Reading mutations in a minibinder against a winged helix DNA-binding protein

The target, a winged helix DNA-binding protein: MATDTSDAVDNLEKELVTLARRLRGLQRTLSDEAHPDLEPAQYALLNHVEELAPVRMADLVAALEVDKGPVSRACARLEEEGLLKRAADKSDARATLLTLTAAGKRKLTAARKKRHKVIEDLLKDWSPAQVKTFATQVSKFNKLAD

The starting binder, a helical protein of 65 residues: MFKSLRELAEELKEAAEEGKSYPYLASLIKQIVNYIIFHGDELSEDEIVEAVREMALAIAKMASQ

Modelled complex:
């Protein structure tokens, strides 16, 4: 009971560390192409902006719970690349609202598809039932943070 | 003022040992994940692995309750 749980927790910790290293290796695979995929910060930002838009920079930073500097820098790069745009908030001329451009939506969709492909290749020997079971357990795990 | 990755990981370890609330632990985990995402270029592999270890231990403790 308690001993079995302790052994299972020790194994889980080892497997999560191994997973993190493996995912980092997959990140390098995405970066080796002639047209590099979105950087991790850009991918995270486009996903959050898609979910929250129209969103003020301050609200985006608060939702991410990370300091403003890196977020602002990544947003500026996305805007320069034409993937993100700013507009004045009609109700408050001092505020700007962030939204995805059409190009930003297309780039995010392509980036998701690329990441899906990598995961599908990684799990190529798994049955659909195995993938579903794994996804269910990961979902339970993620909800512990809720 | 935001905390460093090392400070966040230590705070998570202490909070988990003290039995802090799940929302408190979840917030620290979110902060660590986003720190790594947005500061990754500035972090060594060892720093990232150490933070992942602390997150894994905290999450596993939450799952066992």
């Amino acid at each position: 009971m308690a001993t079995d749980t302790s052994d299972a927790v020790d194994n889980l910790e080892k497997e999560l560390v191994t997973l993190a290293r493996r995912l980092r290796g997959l990140q390098r695979t995405l970066s080796d192409e002639a047209h590099p995929d979105l950087e991790p910060a850009q991918y995270a930002l486009l996903n959050h902006v898609e979910e929250l838009a129209p969103v003020r920079m301050a609200d985006l930073v608060a939702a991410l719970e990370v300091d403003k500097g890196p977020v602002s820098r990544a947003c500026a790069r996305l805007e320069e690349e034409g993937l993100l745009k700013r507009a004045a908030d009609k109700s408050d001329a001092r505020a700007t609202l962030l939204t995805l451009t059409a190009a930003g939506k297309r780039k995010l969709t392509a980036a998701r598809k690329k990441r899906h492909k990598v995961i599908e290749d990684l799990l190529k020997d798994w049955s659909p039932a195995q993938v579903k079971t794994f996804a269910t357990q990961v979902s339970k795990f993620n909800k512990l943070a809720d | 003022m935001f905390k460093s990755l090392r400070e966040l990981a230590e705070e998570l370890k202490e909070a988990a040992e003290e039995g802090k609330s799940y929302p408190y632990l979840a917030s620290l985990i979110k902060q660590i994940v986003n720190y790594i995402i947005f500061h990754g270029d500035e972090l060594s592999e060892d720093e990232i692995v150490e933070a992942v270890r602390e997150m894994a231990l905290a999450i596993a403790k939450m799952a066992s309750q």

The target site is mostly helical. It includes hydrophobic residues such as Leu12, Leu16, Leu45, Leu64, Phe141 and Leu144, acidic Glu13, Glu65 and Asp67, and basic Arg21 and Arg24. Every structure and binding outcome here is computed, not measured.

Each mutant is compared with the baseline, the best design so far. Mutations are always in the binder, and the partners they touch belong to the target. The starting binder cannot be placed reliably on the target, so its contacts are unknown.

Q: Gln31 and Asn34 lie in the binder's second helix, and Ala63 in its third. How would you describe the predicted impact of Q31N, N34L and A63S?

A: Negative, most likely. The placement stays uncertain, leaving no contacts to explain the decline.

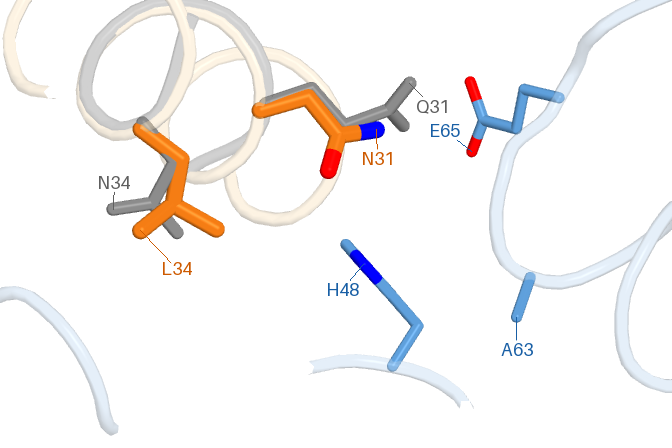
N34L and Q31N near target His48, Ala63 and Glu65, with the old binder laid onto the new pose, old side chains gray, new ones orange and target residues blue. Dashes in these pictures mark polar contacts in a single prediction; the description keeps to bonds found in a majority of the models.

Q: I37N puts a polar amide in place of a branched hydrocarbon in the second helix. Is my colleague right to expect weaker binding?

A: Yes, the prediction agrees. No dependable pose emerges, though asparagine's poor fit to helices may contribute.

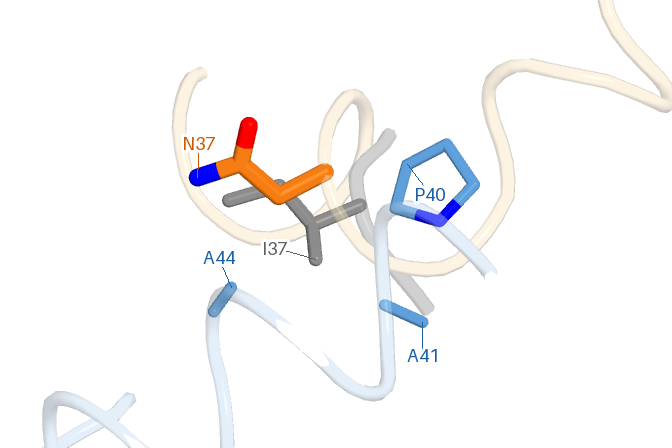
I37N near target Pro40, Ala41 and Ala44.

Q: N34W adds a large ring to the second helix, while V52A trims the third. Would I regret ordering this mutant?

A: Probably, as predicted binding gets worse. With the pose unresolved, neither mutation can be singled out.

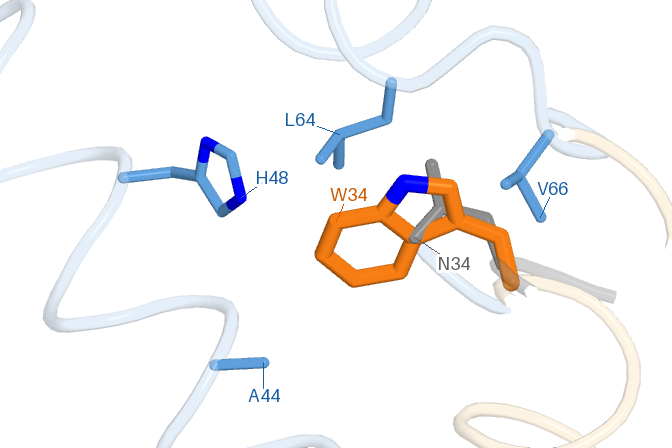
N34W near target Ala44, His48, Leu64 and Val66.

Q: F2V removes an aromatic ring from the binder's opening loop. Does predicted binding go down?

A: No, it stays about level, and the placement remains unclear. The ring seems to matter little here.

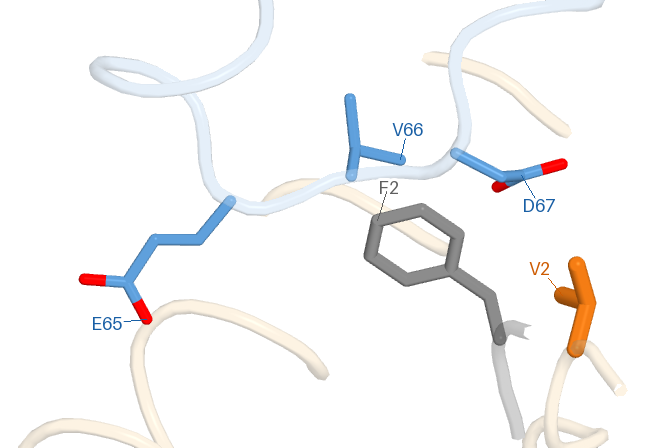
F2V near target Glu65, Val66 and Asp67.

Q: Ile37 and Leu57 are hydrophobic residues in the second and third helices. What is the expected outcome of I37T with L57K?

A: Probably improved binding, and a credible pose appears. Thr37 rests against target Pro40 and Ala41, and Lys57 against Glu13. Threonine keeps the branching that asparagine lacked, and lysine plausibly suits an acidic neighbor better than leucine, but their contributions cannot be separated. This mutant becomes the baseline.

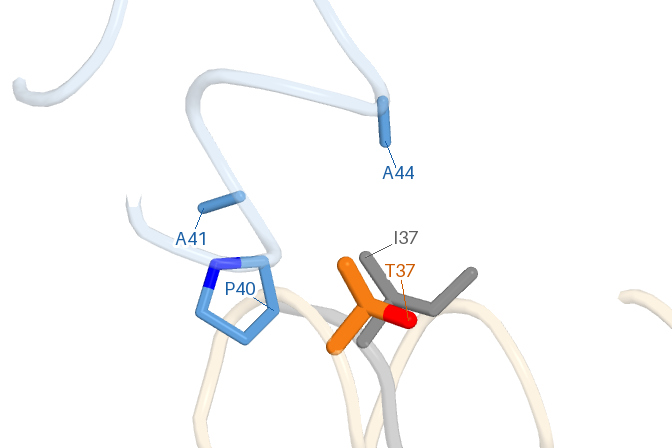
I37T near target Pro40, Ala41 and Ala44.

Q: In the third helix, Arg53 sits near the like-charged target Arg21, Lys57 touches Glu13, and Ala63 touches Phe141. Could R53K, K57R and A63S boost predicted affinity?

A: No, they likely reduce it, and the pose becomes unreliable. Both basic swaps preserve charge, while serine brings a hydroxyl to a hydrophobic contact. That mismatch is a possible cause, although it is not tested alone.

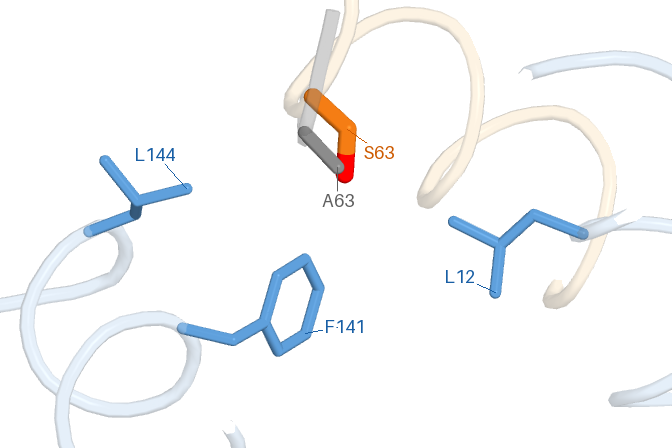
A63S near target Leu12, Phe141 and Leu144, with the mutant laid onto the earlier design's pose.

Q: Asn34 hydrogen-bonds to the backbone of target Leu64, Val52 touches Val17, and Ala60 nestles against Val9, Leu12 and Glu13. How would you describe the predicted impact of N34V, V52I and A60K?

A: Strongly negative, most likely, with no trustworthy pose left. Valine's side chain cannot make asparagine's hydrogen bond, and lysine may be too long for alanine's niche. Any of the three mutations could contribute.

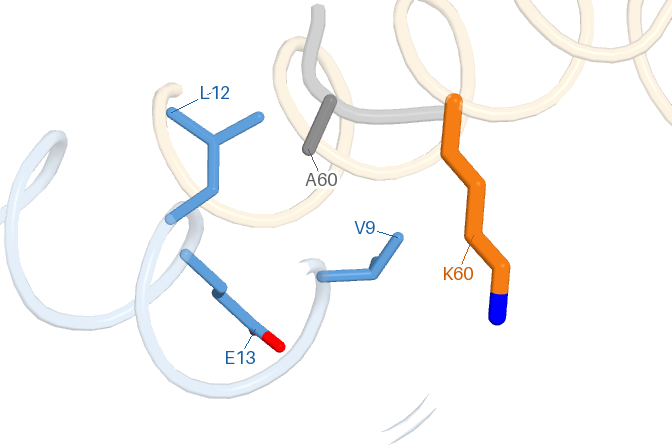
A60K near target Val9, Leu12 and Glu13.

Q: In the third helix, Glu45 forms a salt bridge with target Arg24, and Ile59 lies against Leu16 and Phe141. Is my colleague right that E45Y with I59F should bind more poorly?

A: Yes, according to the prediction, which no longer settles on a pose. Tyrosine gives up the negative charge, and phenylalanine may crowd the hydrophobic patch.

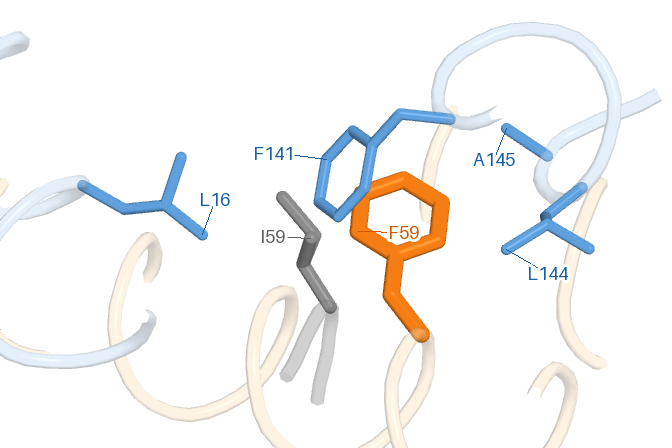
I59F near target Leu16, Phe141, Leu144 and Ala145.

Q: E45I changes only that partner of target Arg24, making it hydrophobic. Is this an order I would regret?

A: Probably, since predicted binding gets much worse and the placement dissolves into uncertainty. This single mutation suggests that the charge pairing helps anchor the binder.

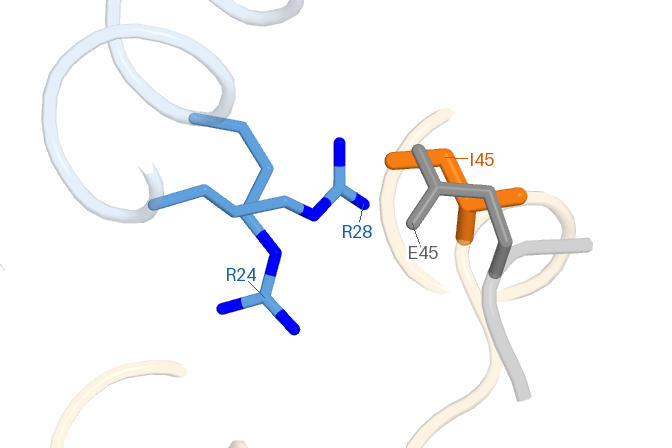
E45I near target Arg24 and Arg28.

Q: Ser27, in the second helix, hydrogen-bonds to target Glu65. After S27R, does predicted binding drop?

A: No, it holds roughly steady. Arg27 forms a salt bridge with Glu65, but binder Gln31 loses its packing against that residue. The gain and loss may cancel, so the baseline stays.

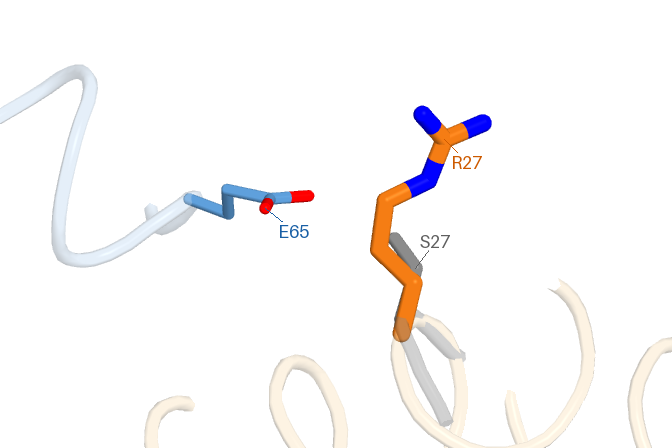
S27R near target Glu65.

Q: Binder Lys30 bridges to target Glu65, touches Leu64 and hydrogen-bonds to the backbone of target Ala63. What is the expected outcome of K30L?

A: Probably much diminished binding, with no clear pose. Leucine offers neither the charge nor the side-chain hydrogen bond, so lysine's amino group appears to be another anchor.

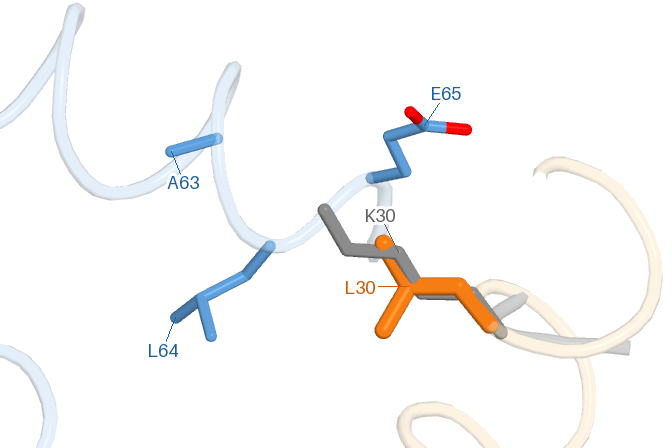
K30L near target Ala63, Leu64 and Glu65.

Q: Binder Met1 has no lasting partner, Tyr22 at the start of the second helix touches target Leu144, and binder Ala63 touches Phe141. Could M1S, Y22S and A63V raise predicted affinity?

A: Yes, they likely do. Ser1 remains free and Ser22 still meets Leu144. Val63 reaches both Leu12 and Phe141, while binder Met62 gains contact with Leu144. Fuller hydrophobic packing is a reasonable explanation, though no mutation is isolated. All three enter the baseline.

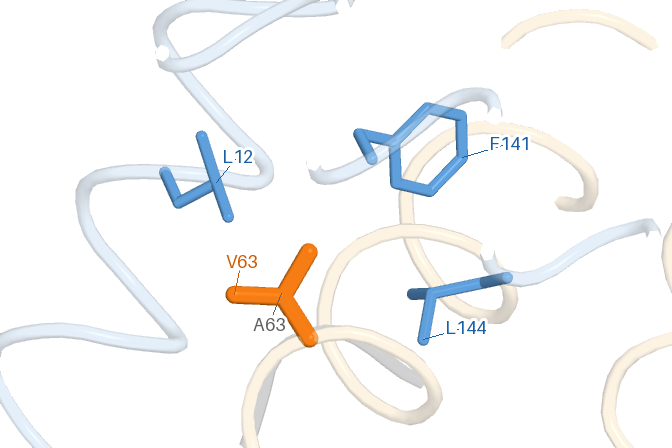
A63V near target Leu12, Phe141 and Leu144.

Q: E45D shortens the binder's partner for target Arg24 but keeps its charge. How would you describe its predicted impact?

A: Negative, most likely. The salt bridge survives. Binder Phe38 gains target Ala44 and Val52 gains Ala20, while Ala60 loses Glu13. These shifts give no clear explanation, but glutamate's reach or stronger helix preference may matter alongside its charge.

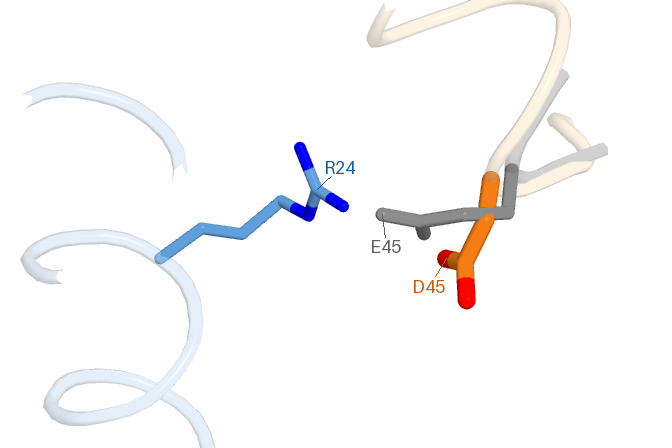
E45D near target Arg24.

Q: Phe38, in the second helix, fills a pocket of target Ala41, Leu45, Leu64, Val66, Pro70 and Val71, while Lys57 meets Glu13. Is my colleague right to expect poorer binding from F38L with K57Q?

A: Yes, predicted binding is far poorer, and the pose is in doubt. Leucine may underfill the pocket, and glutamine removes a positive charge beside an acid. Either could be responsible.

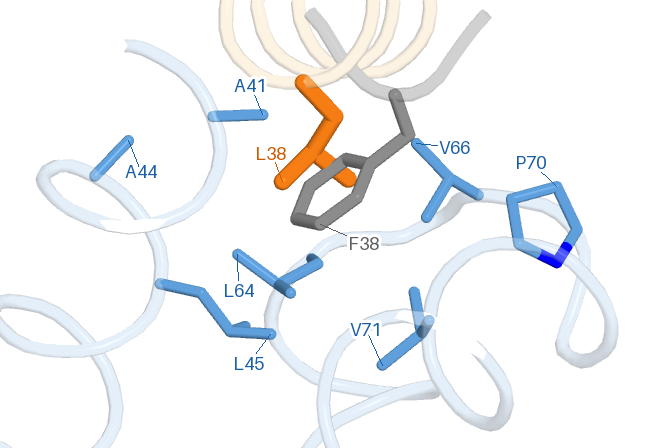
F38L near target Ala41, Ala44, Leu45, Leu64, Val66, Pro70 and Val71.

Q: Phe2, in the opening loop, leans on target Asp67. Would I regret ordering F2W?

A: Not really, as predicted binding is essentially unchanged and the baseline stays. Trp2 keeps the contact, binder Phe38 gains target Ala44, and binder Gln31 lets go of Glu65. As with valine earlier, size seems unimportant at this position.

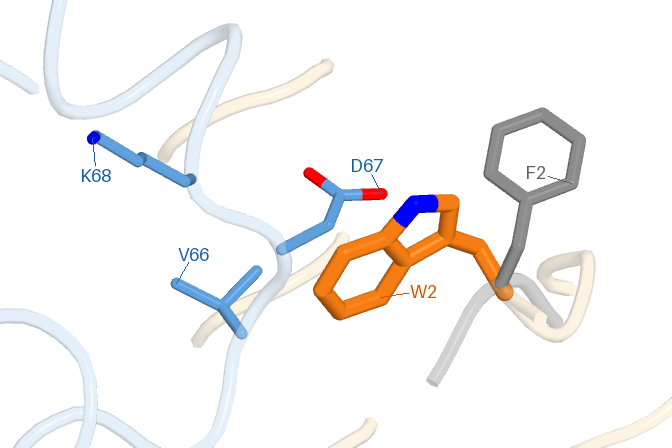
F2W near target Val66, Asp67 and Lys68.

Q: Binder Pro23 touches target Ala145, and Met62 covers Phe141 and Leu144. With P23W and M62A, does predicted binding go down?

A: Yes, it does. Trp23 finds no consistent partner, and Ala62 only grazes Leu144. Binder Val49 and Val52 gain contacts, but Ile59, Ala60 and Val63 each lose one. The end of the third helix seems to loosen, perhaps for want of methionine's long side chain, although either mutation could be involved.

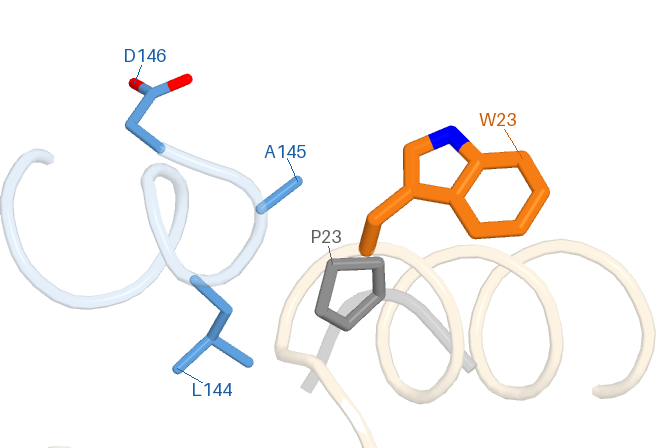
P23W near target Leu144, Ala145 and Asp146.

Q: Binder Ala26 touches target Ala145, Phe38 occupies its pocket, and Val63 contacts Leu12 and Phe141. What is the expected outcome of A26L, F38L and V63E?

A: Probably greatly diminished binding, without a reliable placement. Leu26 may be too bulky, Leu38 too small, and Glu63 too polar for its neighbors. Both mutants carrying F38L fare badly, but neither tests it alone.

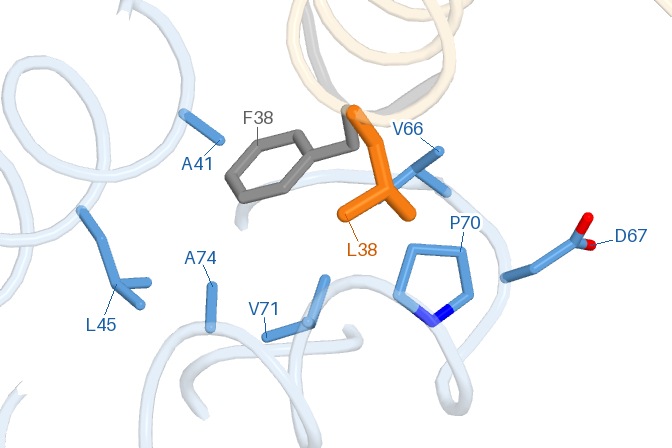
F38L near target Ala41, Leu45, Val66, Asp67, Pro70, Val71 and Ala74, with the mutant laid onto the earlier design's pose.

Q: Val52, in the third helix, only brushes target Val17 and Ala20. Could V52E strengthen predicted binding?

A: Yes, likely by a large margin. Glu52 lies against Ala20 and forms a salt bridge with Arg24, which also pairs with binder Glu45. Glutamate apparently supplies reach and charge that valine lacks, as do the alanine and isoleucine tried earlier. This mutant is the new baseline.

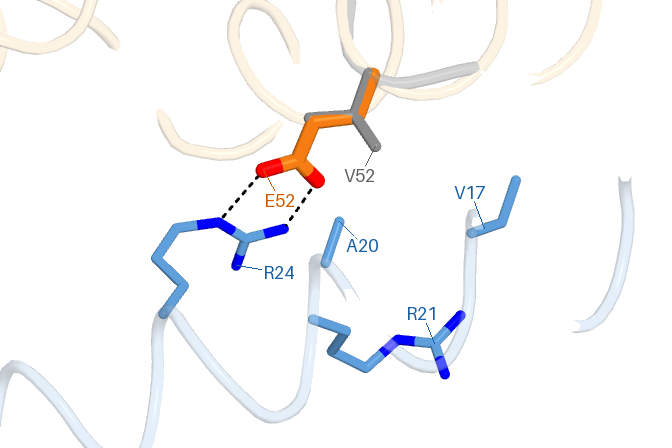
V52E near target Val17, Ala20, Arg21 and Arg24.

Q: Binder Glu11, in the first helix, has no regular partner, while Ala56 and Lys57 both touch target Glu13. How would you describe the predicted impact of E11K, A56V and K57L?

A: Strongly negative, most likely. Lys11 stays unengaged, Val56 touches Glu13 and Leu16, and Leu57 hardly reaches Glu13. Binder Ser1 and Val63 gain contacts, while Phe2, Ser22 and Pro23 lose theirs. Extra bulk at 56 or the missing charge at 57 may shift the binder, but the cause is unresolved.

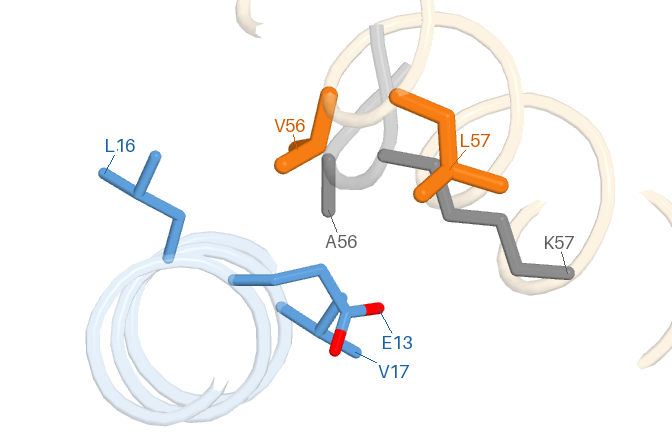
A56V and K57L near target Glu13, Leu16 and Val17.

The best design is therefore the V52E mutant, which also carries M1S, Y22S, I37T, L57K and A63V. It has a confidently modelled interface and is predicted to bind far better than the start.

Its sequence is: SFKSLRELAEELKEAAEEGKSSPYLASLIKQIVNYITFHGDELSEDEIVEAEREMAKAIAKMVSQ

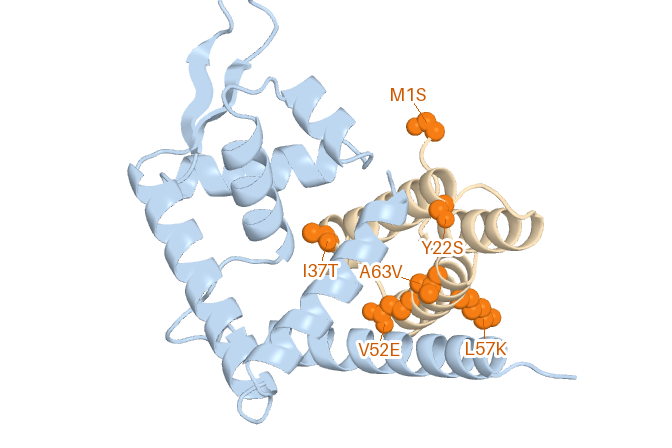
The final complex, with the target pale blue, the binder pale orange and side chains that differ from the start shown as orange spheres.

The predictions favor charged anchors combined with fitted hydrophobic packing. The clearest preferences, supported by single mutations, are glutamates at binder positions 45 and 52 facing target Arg24, and lysine at 30 facing Glu65 and the nearby backbone.

With less certainty, they favor binder Phe38 in the pocket around target Leu45, Leu64 and Val66, Asn34 bonding to the Leu64 backbone, Thr37 beside Pro40, and Lys57 with small residues at 56 and 60 beside Glu13. Hydrophobic Ile59, Met62 and Val63 suit the target patch of Leu12, Leu16, Phe141 and Leu144.

Binder positions 2 and 27 tolerate the substitutions tried. The predictions argue against replacing the charged anchors with hydrophobic residues or shortening Glu45 and, more tentatively, against shrinking Phe38 or Met62 or making position 63 polar.